Review of nanobody mutations against a bacterial DUF5615 domain-containing protein

The nanobody covered a surface of the target, a bacterial DUF5615 domain-containing protein, made up of a helical face, the loops beside it and the tail of the chain. All structures and outcomes here are model predictions, and none has been tested experimentally.

Target sequence: MRVLVDESAGAAVVAYLRSRGHDVLAVAETMPQATDATILARAAGEGRLLVTNDKDFGELAFRSGQLHTGILLLRLRDESSPNRVRVVASVFERWEDRLLGVFTVATERGVRIRPTQSPS

Starting binder: QVQLVESGGGSVQPGGSLRLSCVVSGYTFSNYVVGWFRQVPGKGLEWVSGIFPSDGSTYYADSVKGRFTISQDNAKNTVYLQMNSLKPEDTAMYYCAALDWDPTSTTGSSYWGKGTQVTVSS

Predicted structure:
Amino acid sequence: MRVLVDESAGAAVVAYLRSRGHDVLAVAETMPQATDATILARAAGEGRLLVTNDKDFGELAFRSGQLHTGILLLRLRDESSPNRVRVVASVFERWEDRLLGVFTVATERGVRIRPTQSPS
Amino acid sequence: QVQLVESGGGSVQPGGSLRLSCVVSGYTFSNYVVGWFRQVPGKGLEWVSGIFPSDGSTYYADSVKGRFTISQDNAKNTVYLQMNSLKPEDTAMYYCAALDWDPTSTTGSSYWGKGTQVTVSS
Repeated sequence: MRVLVDESAGAAVVAYLRSRGHDVLAVAETMPQATDATILARAAGEGRLLVTNDKDFGELAFRSGQLHTGILLLRLRDESSPNRVRVVASVFERWEDRLLGVFTVATERGVRIRPTQSPS
Repeated sequence: QVQLVESGGGSVQPGGSLRLSCVVSGYTFSNYVVGWFRQVPGKGLEWVSGIFPSDGSTYYADSVKGRFTISQDNAKNTVYLQMNSLKPEDTAMYYCAALDWDPTSTTGSSYWGKGTQVTVSS
């Protein structure tokens, strides 16, 4: 899967996803200090799942109906790197085929998938 | 106001070709991306291809790589999707979409065309 990981989700998530053979673009490596609009446009133009821990970015993009190719928002009580990796690993193990094109919220307890974006 | 108008859909047999066009007008910023999406009735949208007109870079879904080519003609404000070696599973409504943004802003604006039907059947 092609993935874009923003700075908020962290380097451990990038390393994990690359170890699983995903094509990962890391904002911290290639687009440091890019605005949310630029990050979203890069993900949408390249057909990448956006992985973020930034609640405001993820929810604002969803609620404003902006074009995207999938968003995975992490909403974690424990924001440590090991826990982020554990939750991301669990989500990809069970839900990978359903992540593109949808807005997904993941917690330690499970996932919620929001309605698919529509051209109407 | 940004507007997108698709054309070039139709019916073809497997192995056939079609060229879709998306005429784009009214961009607010010099930074934008144009993409092709498709939808089979009762299913979600599938991203097909994207182009960044500013640098000409192009990207493809694995399901269409090597068969489809996205391109642009800036003089005509048009983005194309050349679809070769068409398969029955390519049957869908095809939409062009754009994200137009200011790189100093936290948000951009998204726009959709009305779609053009592609049908591949023997």

At the start, the binder's CDR2 lay against the target helix around Ala41 to Glu46. CDR3 reached from the target's Thr35 to its Leu67, and the framework covered target residues Leu67, Thr69 and Pro119. Numbering is sequential along each chain and follows no antibody scheme. Every mutation was in the binder.

Candidate 1. Aspartate 102 to phenylalanine and threonine 107 to tyrosine were both in CDR3. Asp102 had no steady contact, and Thr107 only brushed the target's Ala37 and Gln66. With these mutations, the predicted association seemed to deteriorate sharply. Phe102 found no partner and Tyr107 merely grazed Gln66, so both rings probably stayed exposed, although the contacts did not explain so large a loss.

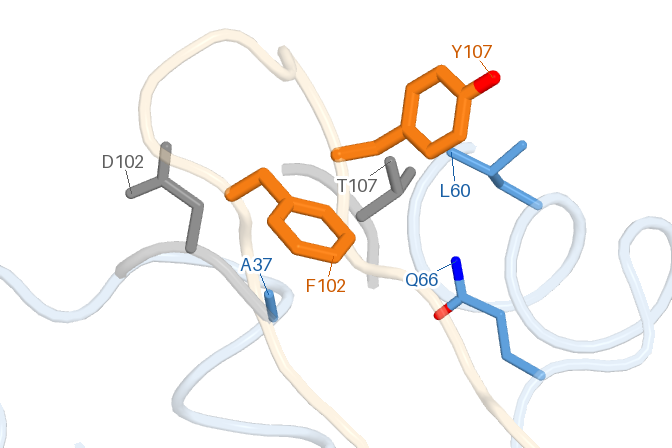
Aspartate 102 to phenylalanine and threonine 107 to tyrosine near target Ala37, Leu60 and Gln66, with old side chains gray, new ones orange and target residues blue. Here and below, any dashes link polar atoms that lie close in one sampled model; only those that persist from model to model count as bonds in the text.

Candidate 2. Alanine 98 to tryptophan and serine 105 to phenylalanine also altered CDR3. Ala98 had grazed the target's Leu67, and the backbone of Ser105 had hydrogen-bonded to the target's Thr35. Relative to the running best, still the starting design, the pair greatly weakened the predicted association. The binder could not be placed reliably. Either large ring may have distorted the loop.

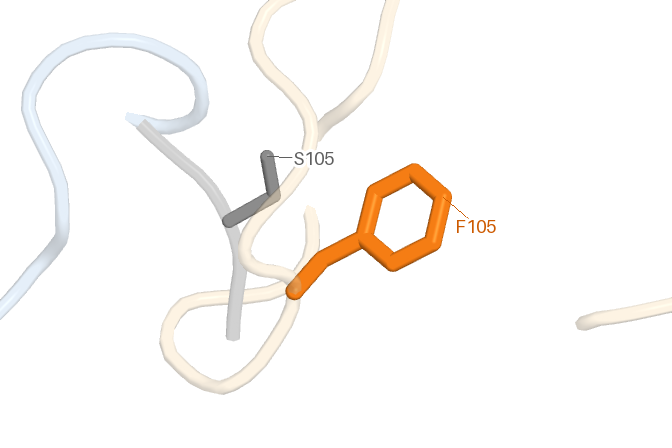
Serine 105 to phenylalanine, with no target residue near enough to draw.

Candidate 3. Leucine 99 to serine and tryptophan 101 to tyrosine changed CDR3 residues that both rested on the target's Ala41. Leu99 also touched target Leu40 and Leu67, while Trp101 covered target Ala37 and Thr38 and hydrogen-bonded to the latter. The predicted effect on binding, judged against the running best, was an improvement, and both mutations were carried forward. Ser99 kept only Leu67, and Tyr101 lay on Thr38 and Ala41 without the hydrogen bond. Smaller side chains may have let the loop settle more comfortably, but neither was tried alone.

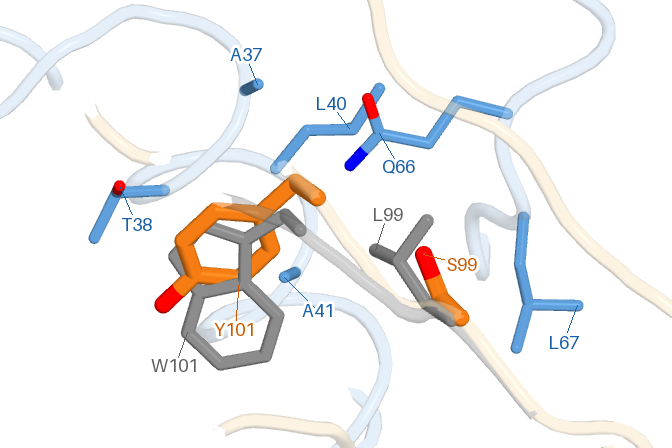
Leucine 99 to serine and tryptophan 101 to tyrosine beside target Ala37, Thr38, Leu40, Ala41 and Leu67.

Candidate 4. Threonine 106 to asparagine replaced a CDR3 residue in faint contact with the target's Leu60. The mutant was expected to bind more avidly than the running best, and it took that place. Asn106 sat against target Thr35 and hydrogen-bonded to the backbone of target Asp36 and Ala37. Those residues begin a helix, where backbone groups lack their usual partners, so the amide probably served as a cap. The binder's Ser110 also gained a backbone hydrogen bond with target Gly65.

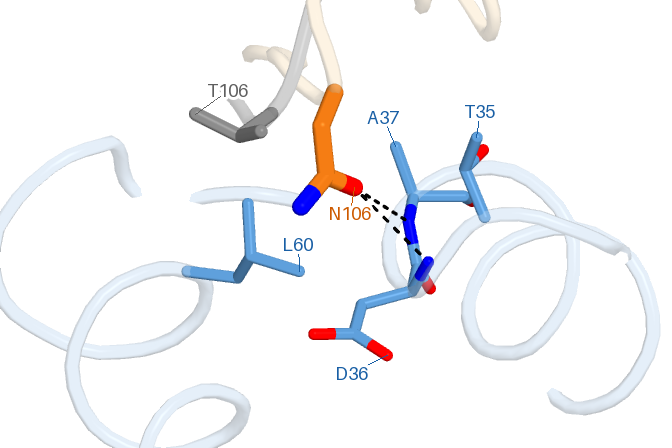
Threonine 106 to asparagine near target Thr35, Asp36, Ala37 and Leu60.

Candidate 5. Phenylalanine 52 to histidine, in CDR2, was paired with asparagine 106 to alanine. Phe52 had covered the target's Ala41, Arg42, Gly45 and Glu46, and Asn106 had held the start of the same helix. The model indicated severely impaired binding. No dependable arrangement of the complex emerged. Histidine is more polar than phenylalanine and alanine has no hydrogen-bonding side chain, so either could have loosened the grip on the helix.

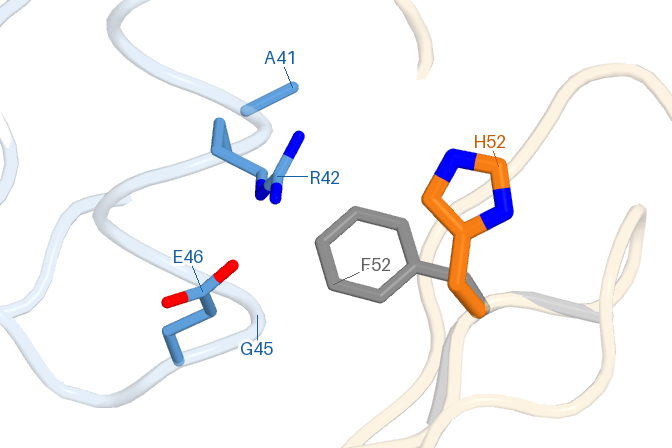
Phenylalanine 52 to histidine, overlaid on the earlier design's pose, with target Ala41, Arg42, Gly45 and Glu46.

Candidate 6. Valine 34 to isoleucine altered a CDR1 residue with no steady target contact, and serine 99 to glycine removed a side chain resting on the target's Leu67. Carrying both, the modelled complex appeared more stable and became the running best. Ile34 stayed clear of the target and Gly99 only skimmed Leu67, but the backbone of the binder's Gly108 now hydrogen-bonded to target Ser64. Glycine may have freed CDR3 to shift, or isoleucine may have filled the nanobody's core better.

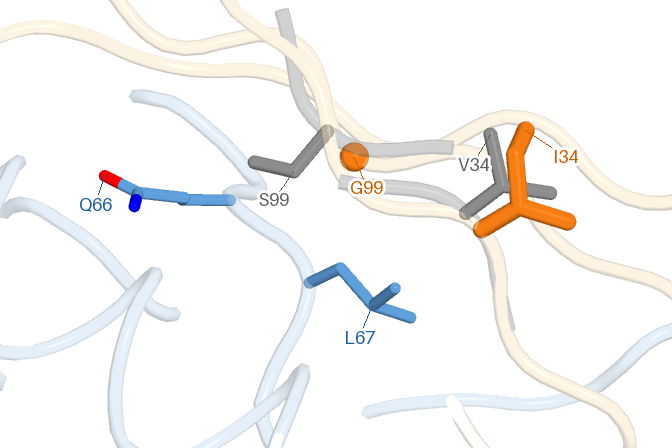
Valine 34 to isoleucine and serine 99 to glycine, with target Gln66 and Leu67.

Candidate 7. Phenylalanine 52 to aspartate and tyrosine 59 to histidine changed CDR2, where Phe52 covered the helix and Tyr59 leaned on the target's Glu46. With these mutations, the predicted association seemed to deteriorate badly. Asp52 formed a salt bridge with target Arg42, and His59 hydrogen-bonded to target Arg2. However, Asp52 also sat close to the like charge of Glu46 and no longer covered Ala41 or Gly45. Repulsion and lost packing plausibly outweighed the new polar bonds.

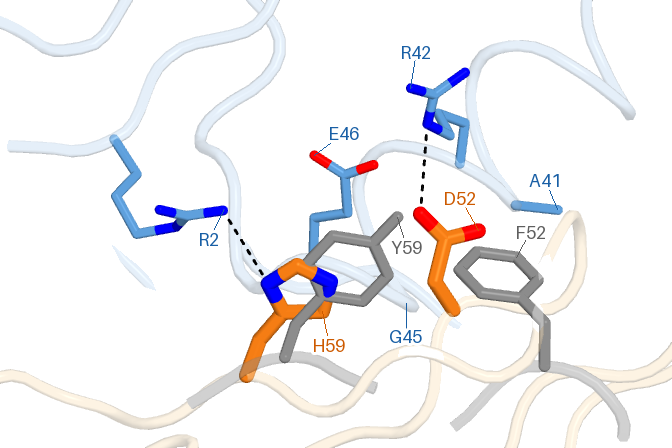
Phenylalanine 52 to aspartate and tyrosine 59 to histidine among target Arg2, Ala41, Arg42, Gly45 and Glu46.

Candidate 8. Glycine 99 to glutamate added a long, charged side chain where the binder had only skimmed the target's Leu67. Relative to the running best, it greatly weakened the predicted association. Glu99 reached target Ala41 and hydrogen-bonded to target Gln66 and the Leu67 backbone. Meanwhile, the binder lost the backbone bonds from Gly108 to target Ser64 and from Ser110 to target Gly65. The side chain probably wedged the loop out of position while partly burying a charge.

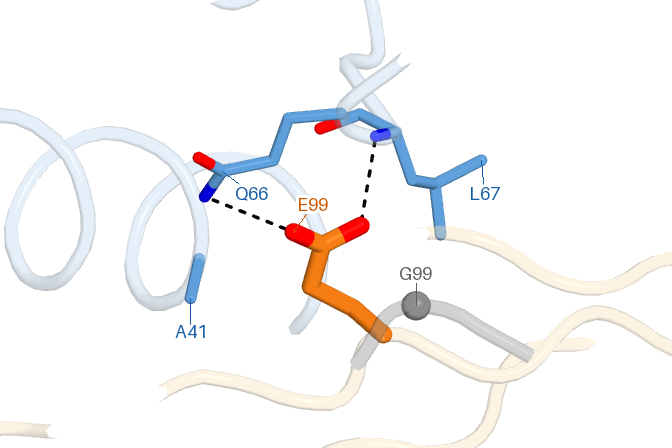
Glycine 99 to glutamate beside target Ala41, Gln66 and Leu67.

Candidate 9. Tyrosine 59 to lysine replaced the ring on the target's Glu46, and asparagine 106 to glutamine lengthened the amide bonded to the backbone of target Asp36 and Ala37. The predicted effect on binding, judged against the running best, was a large reduction. The model found no convincing placement. Glutamine may have overshot the helix end, or lysine may have been a poor substitute for the ring despite the acid nearby.

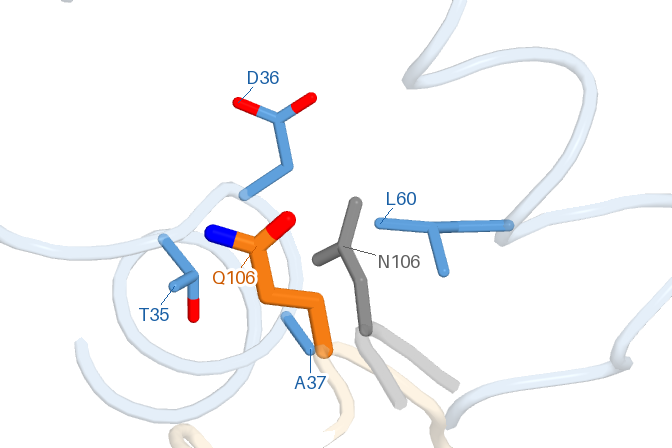
Asparagine 106 to glutamine, overlaid on the earlier design's pose, with target Thr35, Asp36 and Ala37.

Candidate 10. Valine 33 to isoleucine enlarged a CDR1 residue lying on the target's Gly45, and glycine 99 to leucine restored the original side chain beside target Leu67. The mutant was expected to bind far less avidly than the running best. Both new residues pressed on target Ala41, and Leu99 also met Gln66 and Leu67. The binder's Ala97 lost Leu67, and its Gly108 lost the bond to Ser64. Crowding was a likely cause, though either mutation could have been responsible.

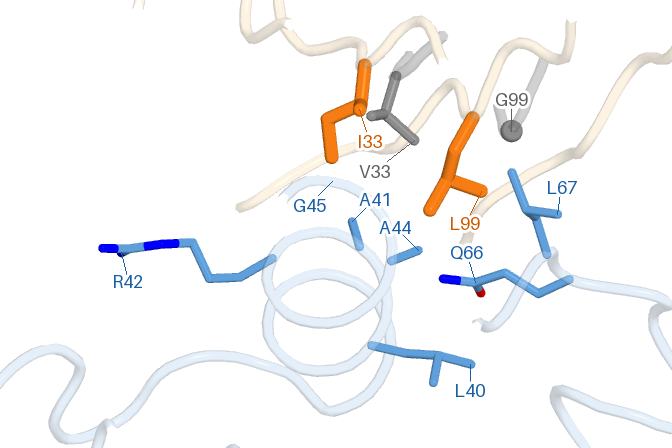
Valine 33 to isoleucine and glycine 99 to leucine near target Ala41, Gly45, Gln66 and Leu67.

Candidate 11. Phenylalanine 52 to tryptophan enlarged the ring on the target helix, and serine 109 to threonine branched a CDR3 residue that lightly touched target Ser64 through Leu67. The model indicated impaired binding. Trp52 kept target Ala41, Arg42 and Gly45 but lost Glu46. Thr109 hydrogen-bonded to the Ser64 backbone, while the binder's Gly108 lost its bond to that residue. Either the larger ring or the exchange of bonds may have fitted less well.

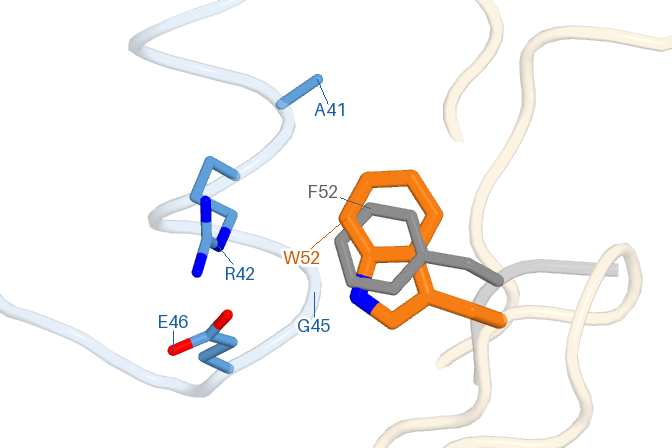
Phenylalanine 52 to tryptophan against target Ala41, Arg42, Gly45 and Glu46.

Candidate 12. Glycine 108 to arginine changed the CDR3 residue whose backbone bonded to the target's Ser64. Carrying it, the modelled complex appeared much less stable than the running best. Arg108 only brushed Ser64, the binder's Asn106 lost its bonds to target Asp36 and Ala37, and its Tyr101 left target Thr38. Damage this widespread suggested that the loop shape depended on glycine's small size or backbone freedom.

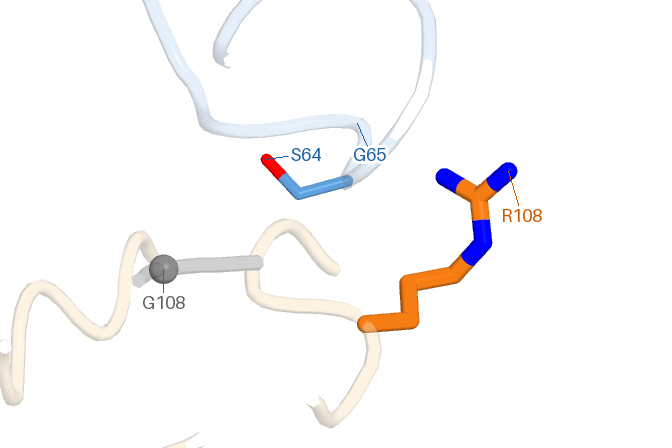
Glycine 108 to arginine near target Ser64 and Gly65, with the earlier binder overlaid on the new pose.

Candidate 13. Valine 33 to leucine and glycine 108 to valine altered the residues touching the target's Gly45 and Ser64, respectively. With this pair, the predicted association seemed to deteriorate steeply. The complex had no trustworthy geometry. Branched valine tolerates few of the backbone angles open to glycine and may have strained CDR3, although crowding by Leu33 was also possible.

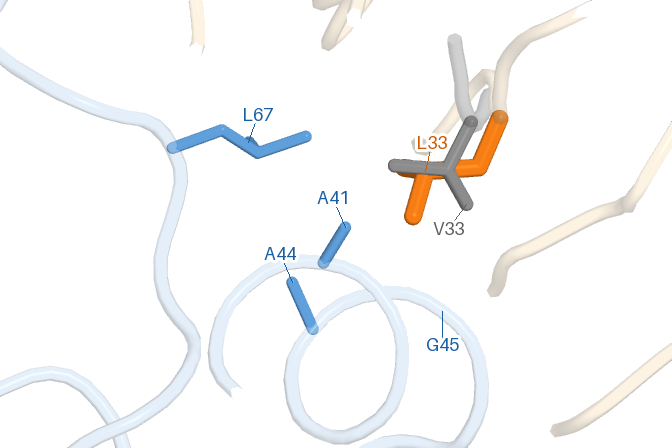
Valine 33 to leucine beside target Ala41, Ala44, Gly45 and Leu67.

Candidate 14. Asparagine 106 to threonine put the starting residue back in place of the amide bonded to target Asp36 and Ala37. Relative to the running best, it weakened the predicted association. Thr106 made no steady contact, and the binder's Gly108 lost its bond to target Ser64. This mirrored candidate 4 and suggested that asparagine had the right reach and shape for the helix end.

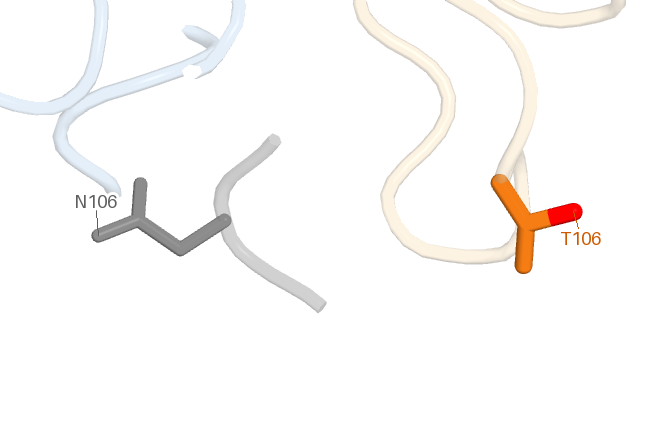
Asparagine 106 to threonine, with the earlier binder overlaid on the new pose and no target residue within drawing range.

Candidate 15. Serine 109 to methionine lengthened the residue lying lightly along target Ser64 through Leu67. The predicted effect on binding, judged against the running best, was a large reduction. Met109 only grazed Gln66, while the binder's Gly108 lost its bond to Ser64 and its Tyr101 left target Ala37. The long nonpolar side chain apparently found no pocket and displaced the loop.

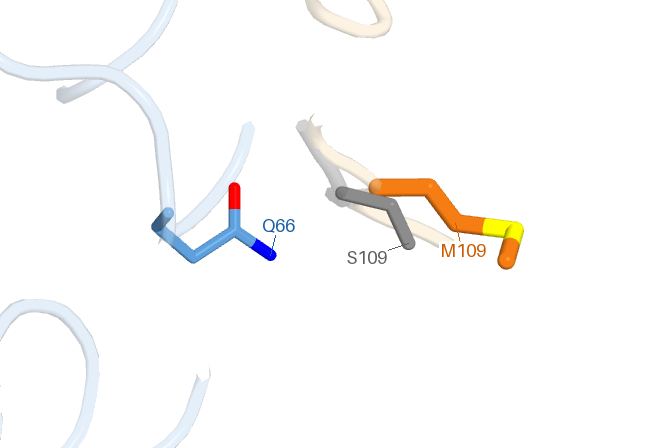
Serine 109 to methionine near target Gln66, with the earlier binder overlaid on the new pose.

Candidate 16. Phenylalanine 52 to leucine replaced the ring spanning the target's Ala41, Arg42, Gly45 and Glu46. The mutant was expected to bind less avidly than the running best. Leu52 retained only Gly45. A glycine leaves a shallow, open patch on a helix, and a flat ring probably covered this one better than a branched side chain could.

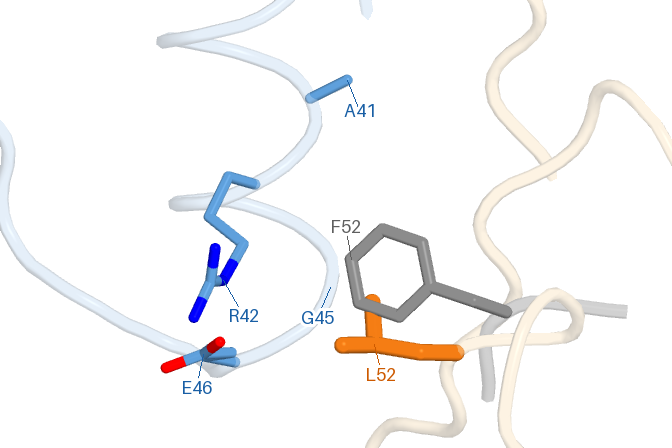
Phenylalanine 52 to leucine facing target Ala41, Arg42, Gly45 and Glu46.

Candidate 17. Phenylalanine 52 to leucine, on the target helix, was combined with serine 109 to glycine, beside target Ser64 through Leu67. The model indicated severely impaired binding relative to the running best. Leu52 touched target Arg42, Gly45 and Glu46, and Gly109 kept the serine's light contacts, but the binder's Gly108 lost its bond to Ser64. The loss exceeded that with leucine alone, suggesting that Ser109 helped steady the loop.

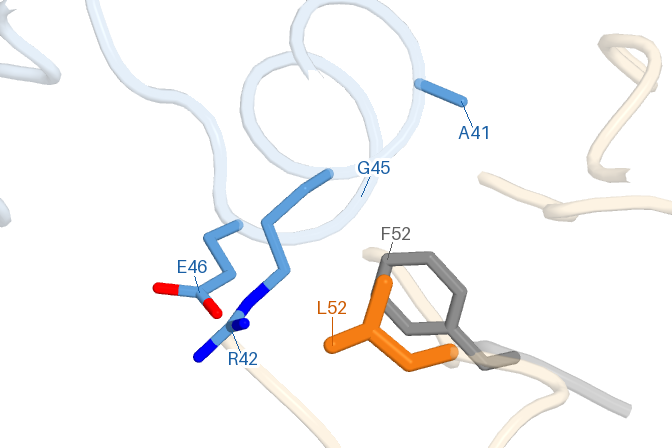
Phenylalanine 52 to leucine, in the double mutant, with target Ala41, Arg42, Gly45 and Glu46.

The best design overall was candidate 6, which had a confidently modelled interface and was predicted to bind far better than the start. Its net mutations were valine 34 to isoleucine, leucine 99 to glycine, tryptophan 101 to tyrosine and threonine 106 to asparagine.

Final binder: QVQLVESGGGSVQPGGSLRLSCVVSGYTFSNYVIGWFRQVPGKGLEWVSGIFPSDGSTYYADSVKGRFTISQDNAKNTVYLQMNSLKPEDTAMYYCAAGDYDPTSNTGSSYWGKGTQVTVSS

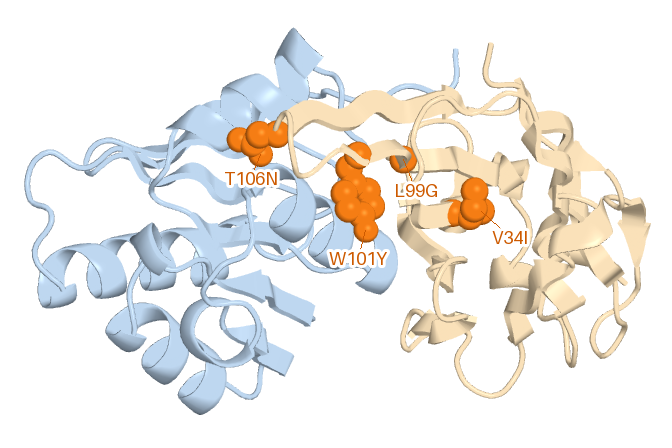
The whole final complex, with the target pale blue, the binder pale orange and side chains that differ from the start as orange spheres.

The predictions favored a binder that covered the target helix with moderately sized rings and capped its start with a short amide. That meant Phe52 over target Ala41, Arg42, Gly45 and Glu46, and Asn106 on the backbone of target Asp36 and Ala37. Tyr101 on target Ala37, Thr38 and Ala41, Tyr59 on Glu46 and Val33 on Gly45 completed this face, though none was varied alone. The binder's Phe37, Leu45, Trp47, Tyr95 and Trp112, never mutated, supplied nonpolar framework packing around target Leu67, Thr69 and Pro119.

Along target Ser64 through Leu67, the predictions favored small binder residues, namely Gly99, Gly108 and Ser109, which appeared to let the backbone of Gly108 and Ser110 bond to target Ser64 and Gly65. They disfavored long side chains at these small positions, an acid near target Glu46, and new aromatic rings at CDR3 sites with little target contact. Added contacts generally did not pay when they came at the expense of the fit of CDR3.